The binder covers a mostly helical patch on an IPExxxVDY family protein from Mesonia, where tyrosine, histidine and phenylalanine rings lie among charged side chains.

Target sequence: MANKLMLDSFIEEDFDLIAIHCSLEAYHLSFLLNKNLNFRLKRELLDVDFAYKKGTAYYQLFSYCDDYQQCTYYLVENKHSIKASNLYSEGSLFKSEDTYSTQLIPEYKKVDYFLKIENEGLPANTKELIAELQKITSIITAYKVDFDTLKSVENLTFN

Starting minibinder, 65 residues: SEELEEIKELVEFYYDNRPDPEKVKTDEDFVRYVAKRLVPHVSYDYEELREVVRKFLKEVIEAQQ

Co-folded model of the target and the binder:
Amino acid sequence: MANKLMLDSFIEEDFDLIAIHCSLEAYHLSFLLNKNLNFRLKRELLDVDFAYKKGTAYYQLFSYCDDYQQCTYYLVENKHSIKASNLYSEGSLFKSEDTYSTQLIPEYKKVDYFLKIENEGLPANTKELIAELQKITSIITAYKVDFDTLKSVENLTFN
Amino acid sequence: SEELEEIKELVEFYYDNRPDPEKVKTDEDFVRYVAKRLVPHVSYDYEELREVVRKFLKEVIEAQQ
């Protein structure tokens, strides 16, 4: 049982990872990727959720599977803001609205999105994809992430 | 115009991808949700954009029936 789960983890290390800096919200970025790169991203029914001390963060996840190339693309938010419960006191100018910033991959706290490419067949051409991403005006920058720099890589396991 | 065509495509994308169902329960909730997120990126003000989004939402719903 444990060995089978470890082997499944090793299989998922056969992916490419691209960091994207973009101030657009996830729906808008996903739309632009579909339009400009001929992707077919659709929002996953379930967000990626993680429990933190101050609450649960929900990172939006978009994906599609290209059966022809036998690869699956995932676009996931890296940033979330947890709003703590409000303390209300009538007549007060201060509300206790605390906002707690979280990241799916904390070692890359400034990254807005990750694009994960799982290849089961033909290798992905990440250099050409990054060049195409960088042509999209609203994308500030995009670059390949070396998985050796990730301590939180298991947070990018989407089923 | 090119801008209006892109807004229509965005409205369709939001509609097909069911934004936050706990906050977006009615058509008017959808209109406010989408307009608030698009207004920084378009030439319309919020009031104008809500009318544009409302029109396109009706068209998207009718096209999928």

Binder helix 1 lays E6, E9, L10, F13, Y14 and N17 along target Y27, H28 and F31. Binder R37 in helix 2 meets target E25, and binder H41 in the following loop meets target L24 and H28.

All structures and outcomes here come from computation, not measurement. Each design modifies the parent sequence, meaning the best one so far.

## Design 1: E6→D + Y33→W

The thing to know about E6→D + Y33→W is that it greatly weakens the predicted interaction. The shorter D6 gives up target F31 for a salt bridge with target K35, while W33 in helix 2 leans on target Y27, which the tyrosine only grazed. These new contacts evidently do not compensate.

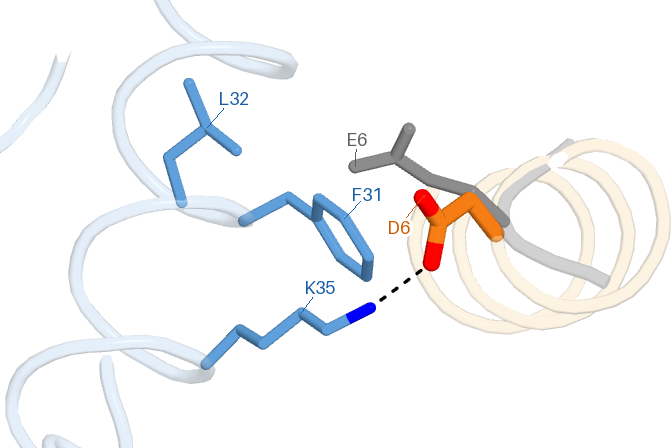
E6→D, with the old side chain in gray, the new in orange, and target F31, L32 and K35 in blue. Here and below, any dashes link polar atoms that lie close in one sampled model; the text goes by what most predictions agree on, which may be fewer bonds.

## Design 2: E6→Q + L38→F

The modelled interaction between the target and the E6→Q + L38→F variant suffers badly. Glutamine removes a charge beside target F31, and phenylalanine enlarges a helix 2 residue that brushed target H28. The binder cannot be placed reliably, so its new contacts are unknown.

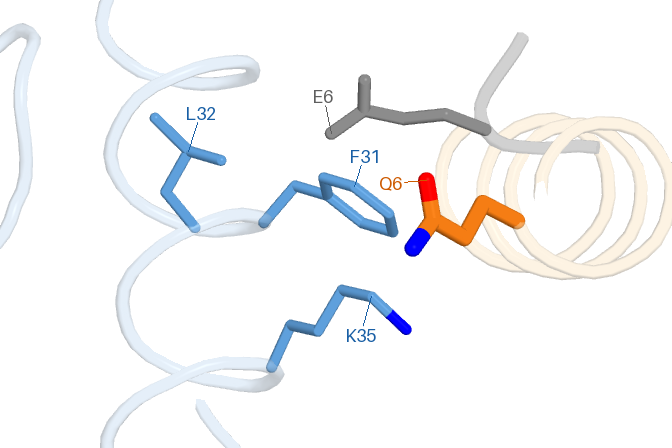
E6→Q beside target F31, L32 and K35.

## Design 3: L10→W + P19→V

The L10→W + P19→V variant shows much poorer predicted binding. W10 retains target H28 and F31, and loop residue V19 settles against target Y27. Elsewhere, binder F13 loses target F62, binder H41 loses target L24, and binder N17 loses its backbone hydrogen bond to target Y27. The bulky tryptophan may shift the binder.

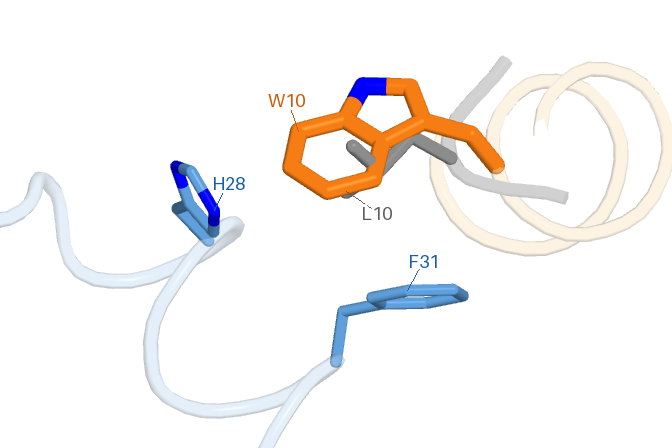
L10→W beside target H28 and F31.

## Design 4: E6→M + Y14→K + P19→R

If E6→M + Y14→K + P19→R is made, binding is expected to be far poorer. The design removes the glutamate against target F31 and the tyrosine hydrogen-bonded to target E25, and adds positive charge near target R43. No dependable binding mode emerges to separate these effects.

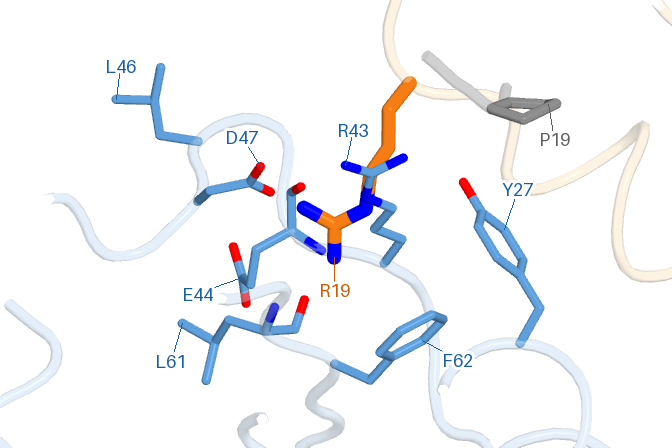
P19→R overlaid on the parent's pose, with target Y27, R43, E44, L46, D47, L61 and F62.

## Design 5: L10→P + R37→Q

The thing to know about L10→P + R37→Q is that it sharply weakens predicted binding, leaving the binder's position uncertain. Proline replaces the leucine against target H28 and F31 and, lacking a backbone NH, may distort helix 1. Glutamine removes a positive charge beside target E25.

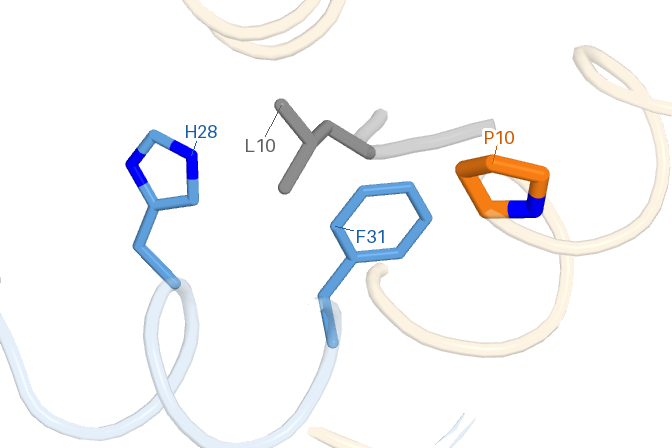
L10→P beside target H28 and F31.

## Design 6: P19→V + V53→L

The predicted interaction between the target and the P19→V + V53→L variant benefits, and this design becomes the parent sequence. P19 only skimmed target Y27 and R43, whereas V19 rests its hydrophobic side chain on the Y27 ring. Binder Y14 gains contact with target H28 and a hydrogen bond to its backbone, and binder E6 reaches target K35, although binder N17's backbone bond to target Y27 goes.

Position 53 in helix 3 has no lasting target contact with either side chain, but could adjust the fold, so the credit belongs to the pair.

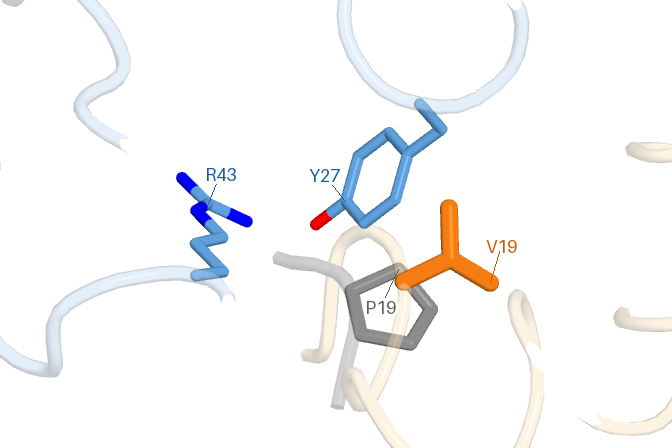
P19→V beside target Y27 and R43.

## Design 7: Y14→T + R37→K + H41→I

The Y14→T + R37→K + H41→I variant shows far poorer computed binding, with no trustworthy placement. In the parent sequence, Y14 and R37 hold target E25 by a hydrogen bond and a salt bridge, and H41 covers target L24 and H28. Lysine keeps the charge, but threonine probably cannot match tyrosine's reach.

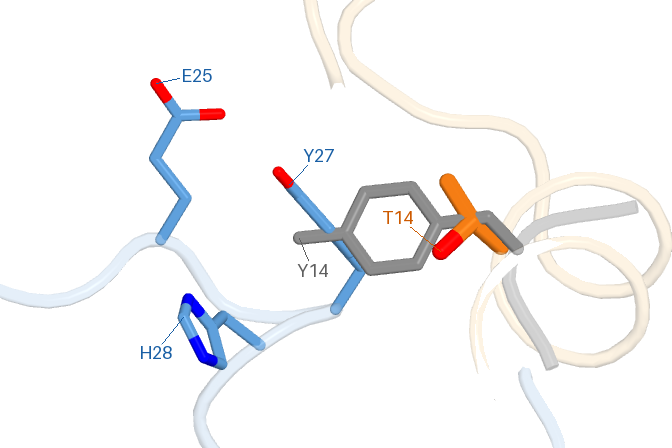
Y14→T beside target E25, Y27 and H28.

## Design 8: E6→D + Y33→H + R37→G

If E6→D + Y33→H + R37→G is made, binding is predicted to be much poorer. D6 again trades target F31 for a salt bridge with target K35. H33 preserves the hydrogen bond that the parent's Y33 makes to target E25, but G37 and binder Y14 both let go of that glutamate. Y14 also loses its bond to the target H28 backbone. This unravelling of the polar network plausibly contributes.

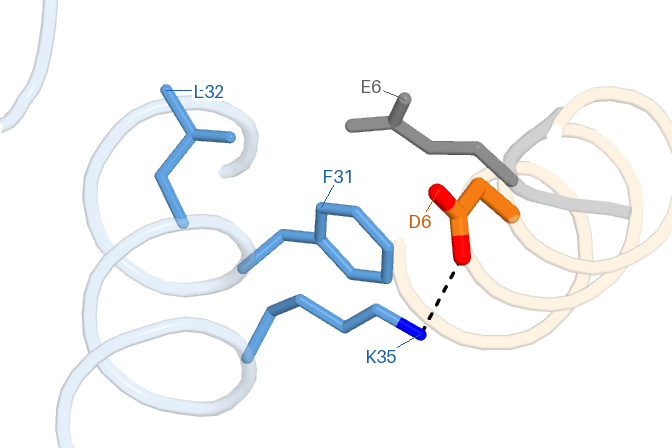
E6→D beside target F31, L32 and K35.

## Design 9: E9→D + Y14→F + V19→Q

The thing to know about E9→D + Y14→F + V19→Q is that it severely weakens the modelled interaction. It shortens the acid paired with target K35, deletes the hydroxyl suited to bonding target E25, and puts a polar residue beside target Y27. With the complex unresolved, any of these could be responsible.

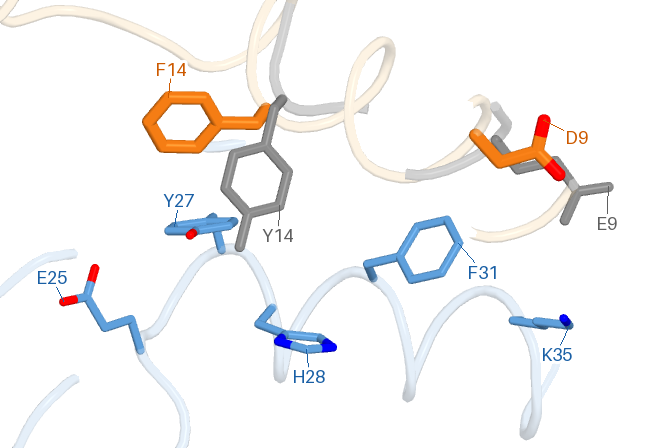
Y14→F and E9→D with target E25, Y27, H28, F31 and K35.

## Design 10: R18→H + K36→E + Q64→R

The computed interaction between the target and the R18→H + K36→E + Q64→R variant benefits, and all three replacements enter the parent sequence. Loop residue H18, like the arginine, only brushes target Y27 and R43. Positions 36 in helix 2 and 64 in helix 3 make no persistent target contact before or after. The contacts do not explain the gain.

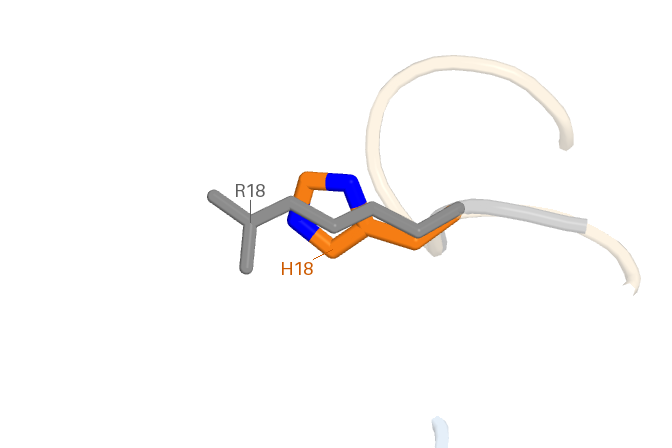
R18→H, with no target residue near enough to draw.

## Design 11: N17→E + Y33→F

The N17→E + Y33→F variant shows much poorer predicted binding. E17 keeps target Y27 and the hydrogen bond to the target R43 backbone, but no longer nestles against R43. F33, lacking a hydroxyl, loses target E25. Other contacts also lapse, including binder F13's with target F62 and binder D20's backbone hydrogen bond to target Y27.

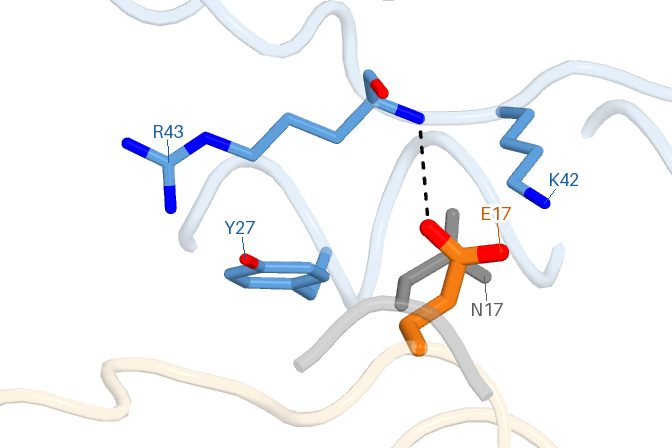
N17→E beside target Y27, K42 and R43.

## Design 12: E9→V + Y33→N + L38→Y

If E9→V + Y33→N + L38→Y is made, binding is expected to be far poorer. V9 still touches target F31 but cannot form the salt bridge to target K35, which binder E6 takes up. The shorter N33 loses target E25. Y38 presses against target H28 while binder Y14 loses its packing with target E25 and H28, suggesting that the tyrosines compete for space.

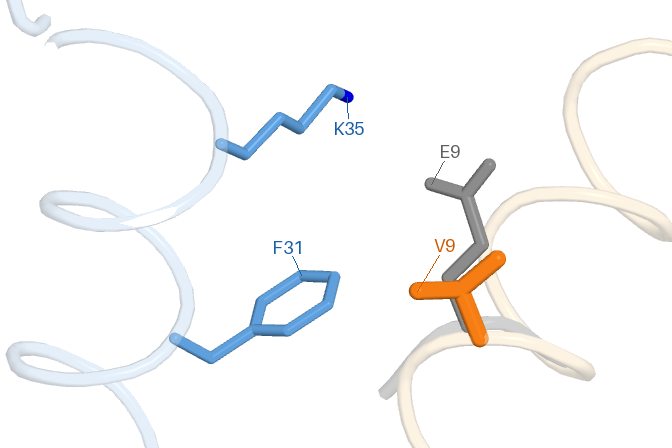
E9→V beside target F31 and K35.

## Design 13: E9→D + F13→N + N17→M

The thing to know about E9→D + F13→N + N17→M is that it drastically weakens predicted binding, and no clear arrangement results. The parent's F13 sits among target Y27, S30, F31 and F62, a largely aromatic site that a small amide probably fills poorly. The other replacements alter the partners of target K35 and R43.

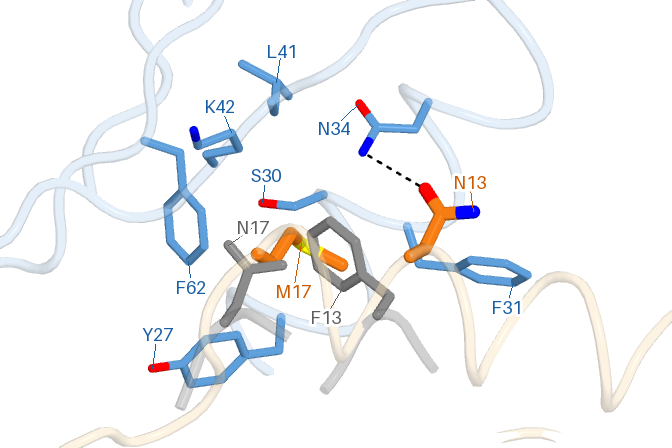
N17→M and F13→N with target Y27, S30, F31, N34, L41, K42 and F62.

## Design 14: V19→Y + L38→S

The modelled interaction between the target and the V19→Y + L38→S variant suffers heavily. Tyrosine may crowd target Y27, and serine removes hydrophobic bulk near target H28, but the docking is too uncertain to confirm either explanation.

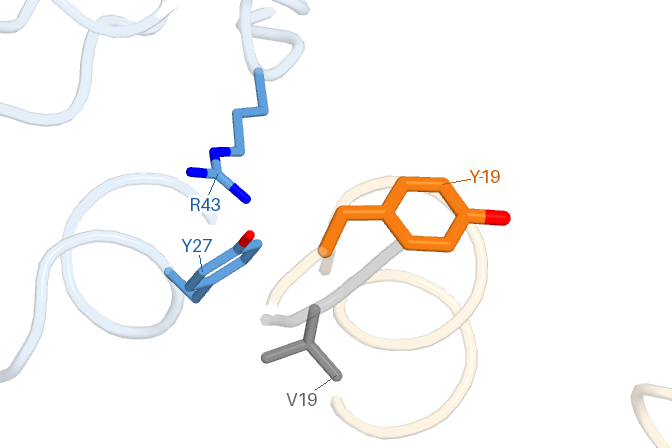
V19→Y overlaid on the parent's pose, with target Y27 and R43.

## Design 15: E6→R + N17→S

The E6→R + N17→S variant shows far poorer computed binding and lacks a settled orientation. R6 reverses the charge beside target K35 and may repel it, while S17 may be too short to span target Y27 and R43 as asparagine does.

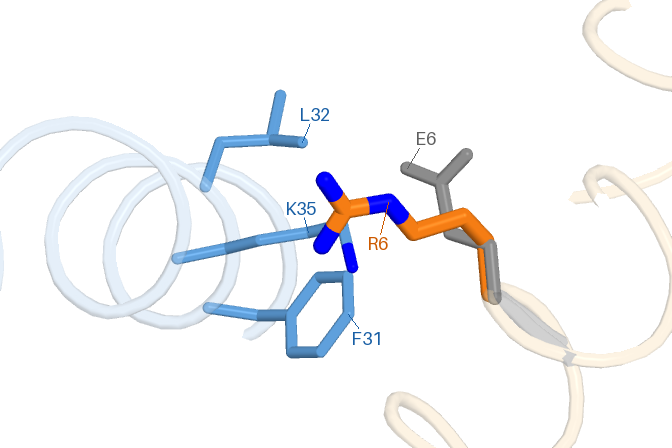
E6→R overlaid on the parent's pose, with target F31, L32 and K35.

## Design 16: Y14→L + H18→L + D20→L

If Y14→L + H18→L + D20→L is made, binding is predicted to be much poorer, with no reliable geometry. Leucine cannot supply binder Y14's hydrogen bonds to target E25 and H28. The other leucines may reshape the loop that offers binder D20's backbone to target Y27.

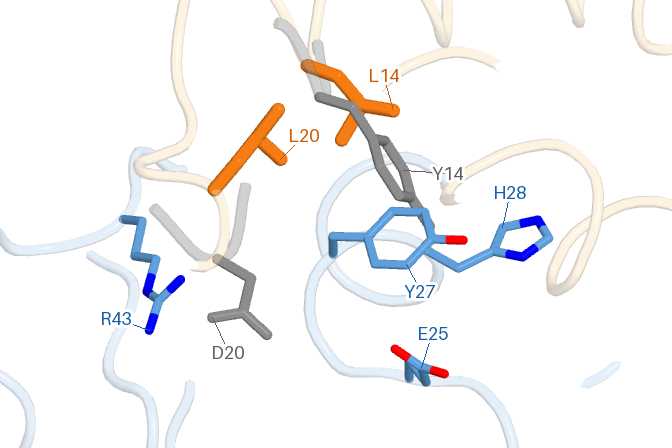
Y14→L and D20→L with target E25, Y27, H28 and R43.

## Design 17: F13→V + D20→L

The thing to know about F13→V + D20→L is that it greatly weakens the predicted interaction. Valine is less at home in a helix and probably too small to span target Y27, F31 and F62, while L20 may disturb the loop beside target Y27. Where this binder would sit remains unclear.

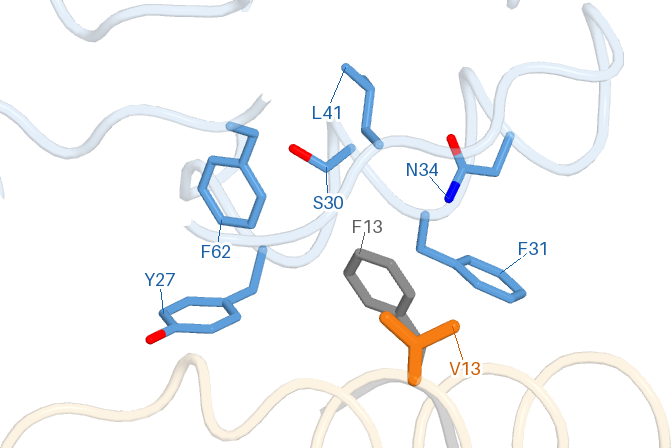
F13→V overlaid on the parent's pose, with target Y27, S30, F31, N34, L41 and F62.

## What the target wants

Design 10 is the best overall, with far better predicted binding than the start and a confidently modelled interface. It carries R18→H + P19→V + K36→E + V53→L + Q64→R.

Final sequence: SEELEEIKELVEFYYDNHVDPEKVKTDEDFVRYVAERLVPHVSYDYEELREVLRKFLKEVIEARQ

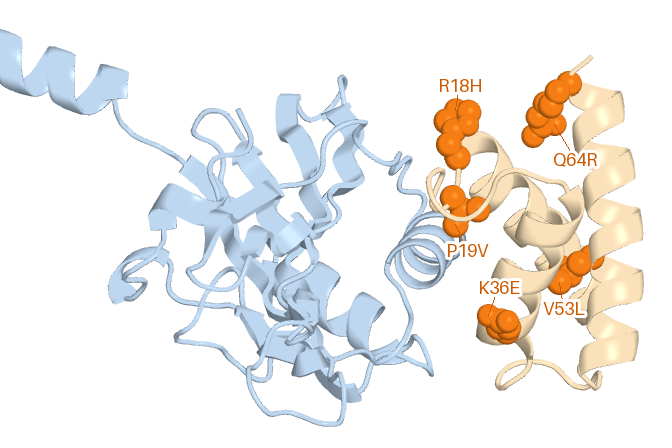
The final complex, with the target pale blue, the binder pale orange, and side chains changed from the start as orange spheres.

The predictions favor a hydrophobic centre on binder helix 1: leucine at 10 against target H28 and F31, phenylalanine at 13 among the target's aromatic rings, and tyrosine at 14, offering both a ring and a hydroxyl. Around it they favor glutamates at 6 and 9 for target F31 and K35, asparagine at 17 for target R43, and binder Y33 and R37 for target E25. In the binder's loops, a compact V19 and the D20 backbone meet target Y27, and H41 covers target L24 and H28.

Because the replacements come in groups, these preferences are inferences. With that caution, the predictions argue against shrinking binder positions 13 or 14, placing proline or tryptophan at 10, putting large side chains at 19, replacing L38, shortening or removing the acids near target K35, and stripping target E25 of its polar partners.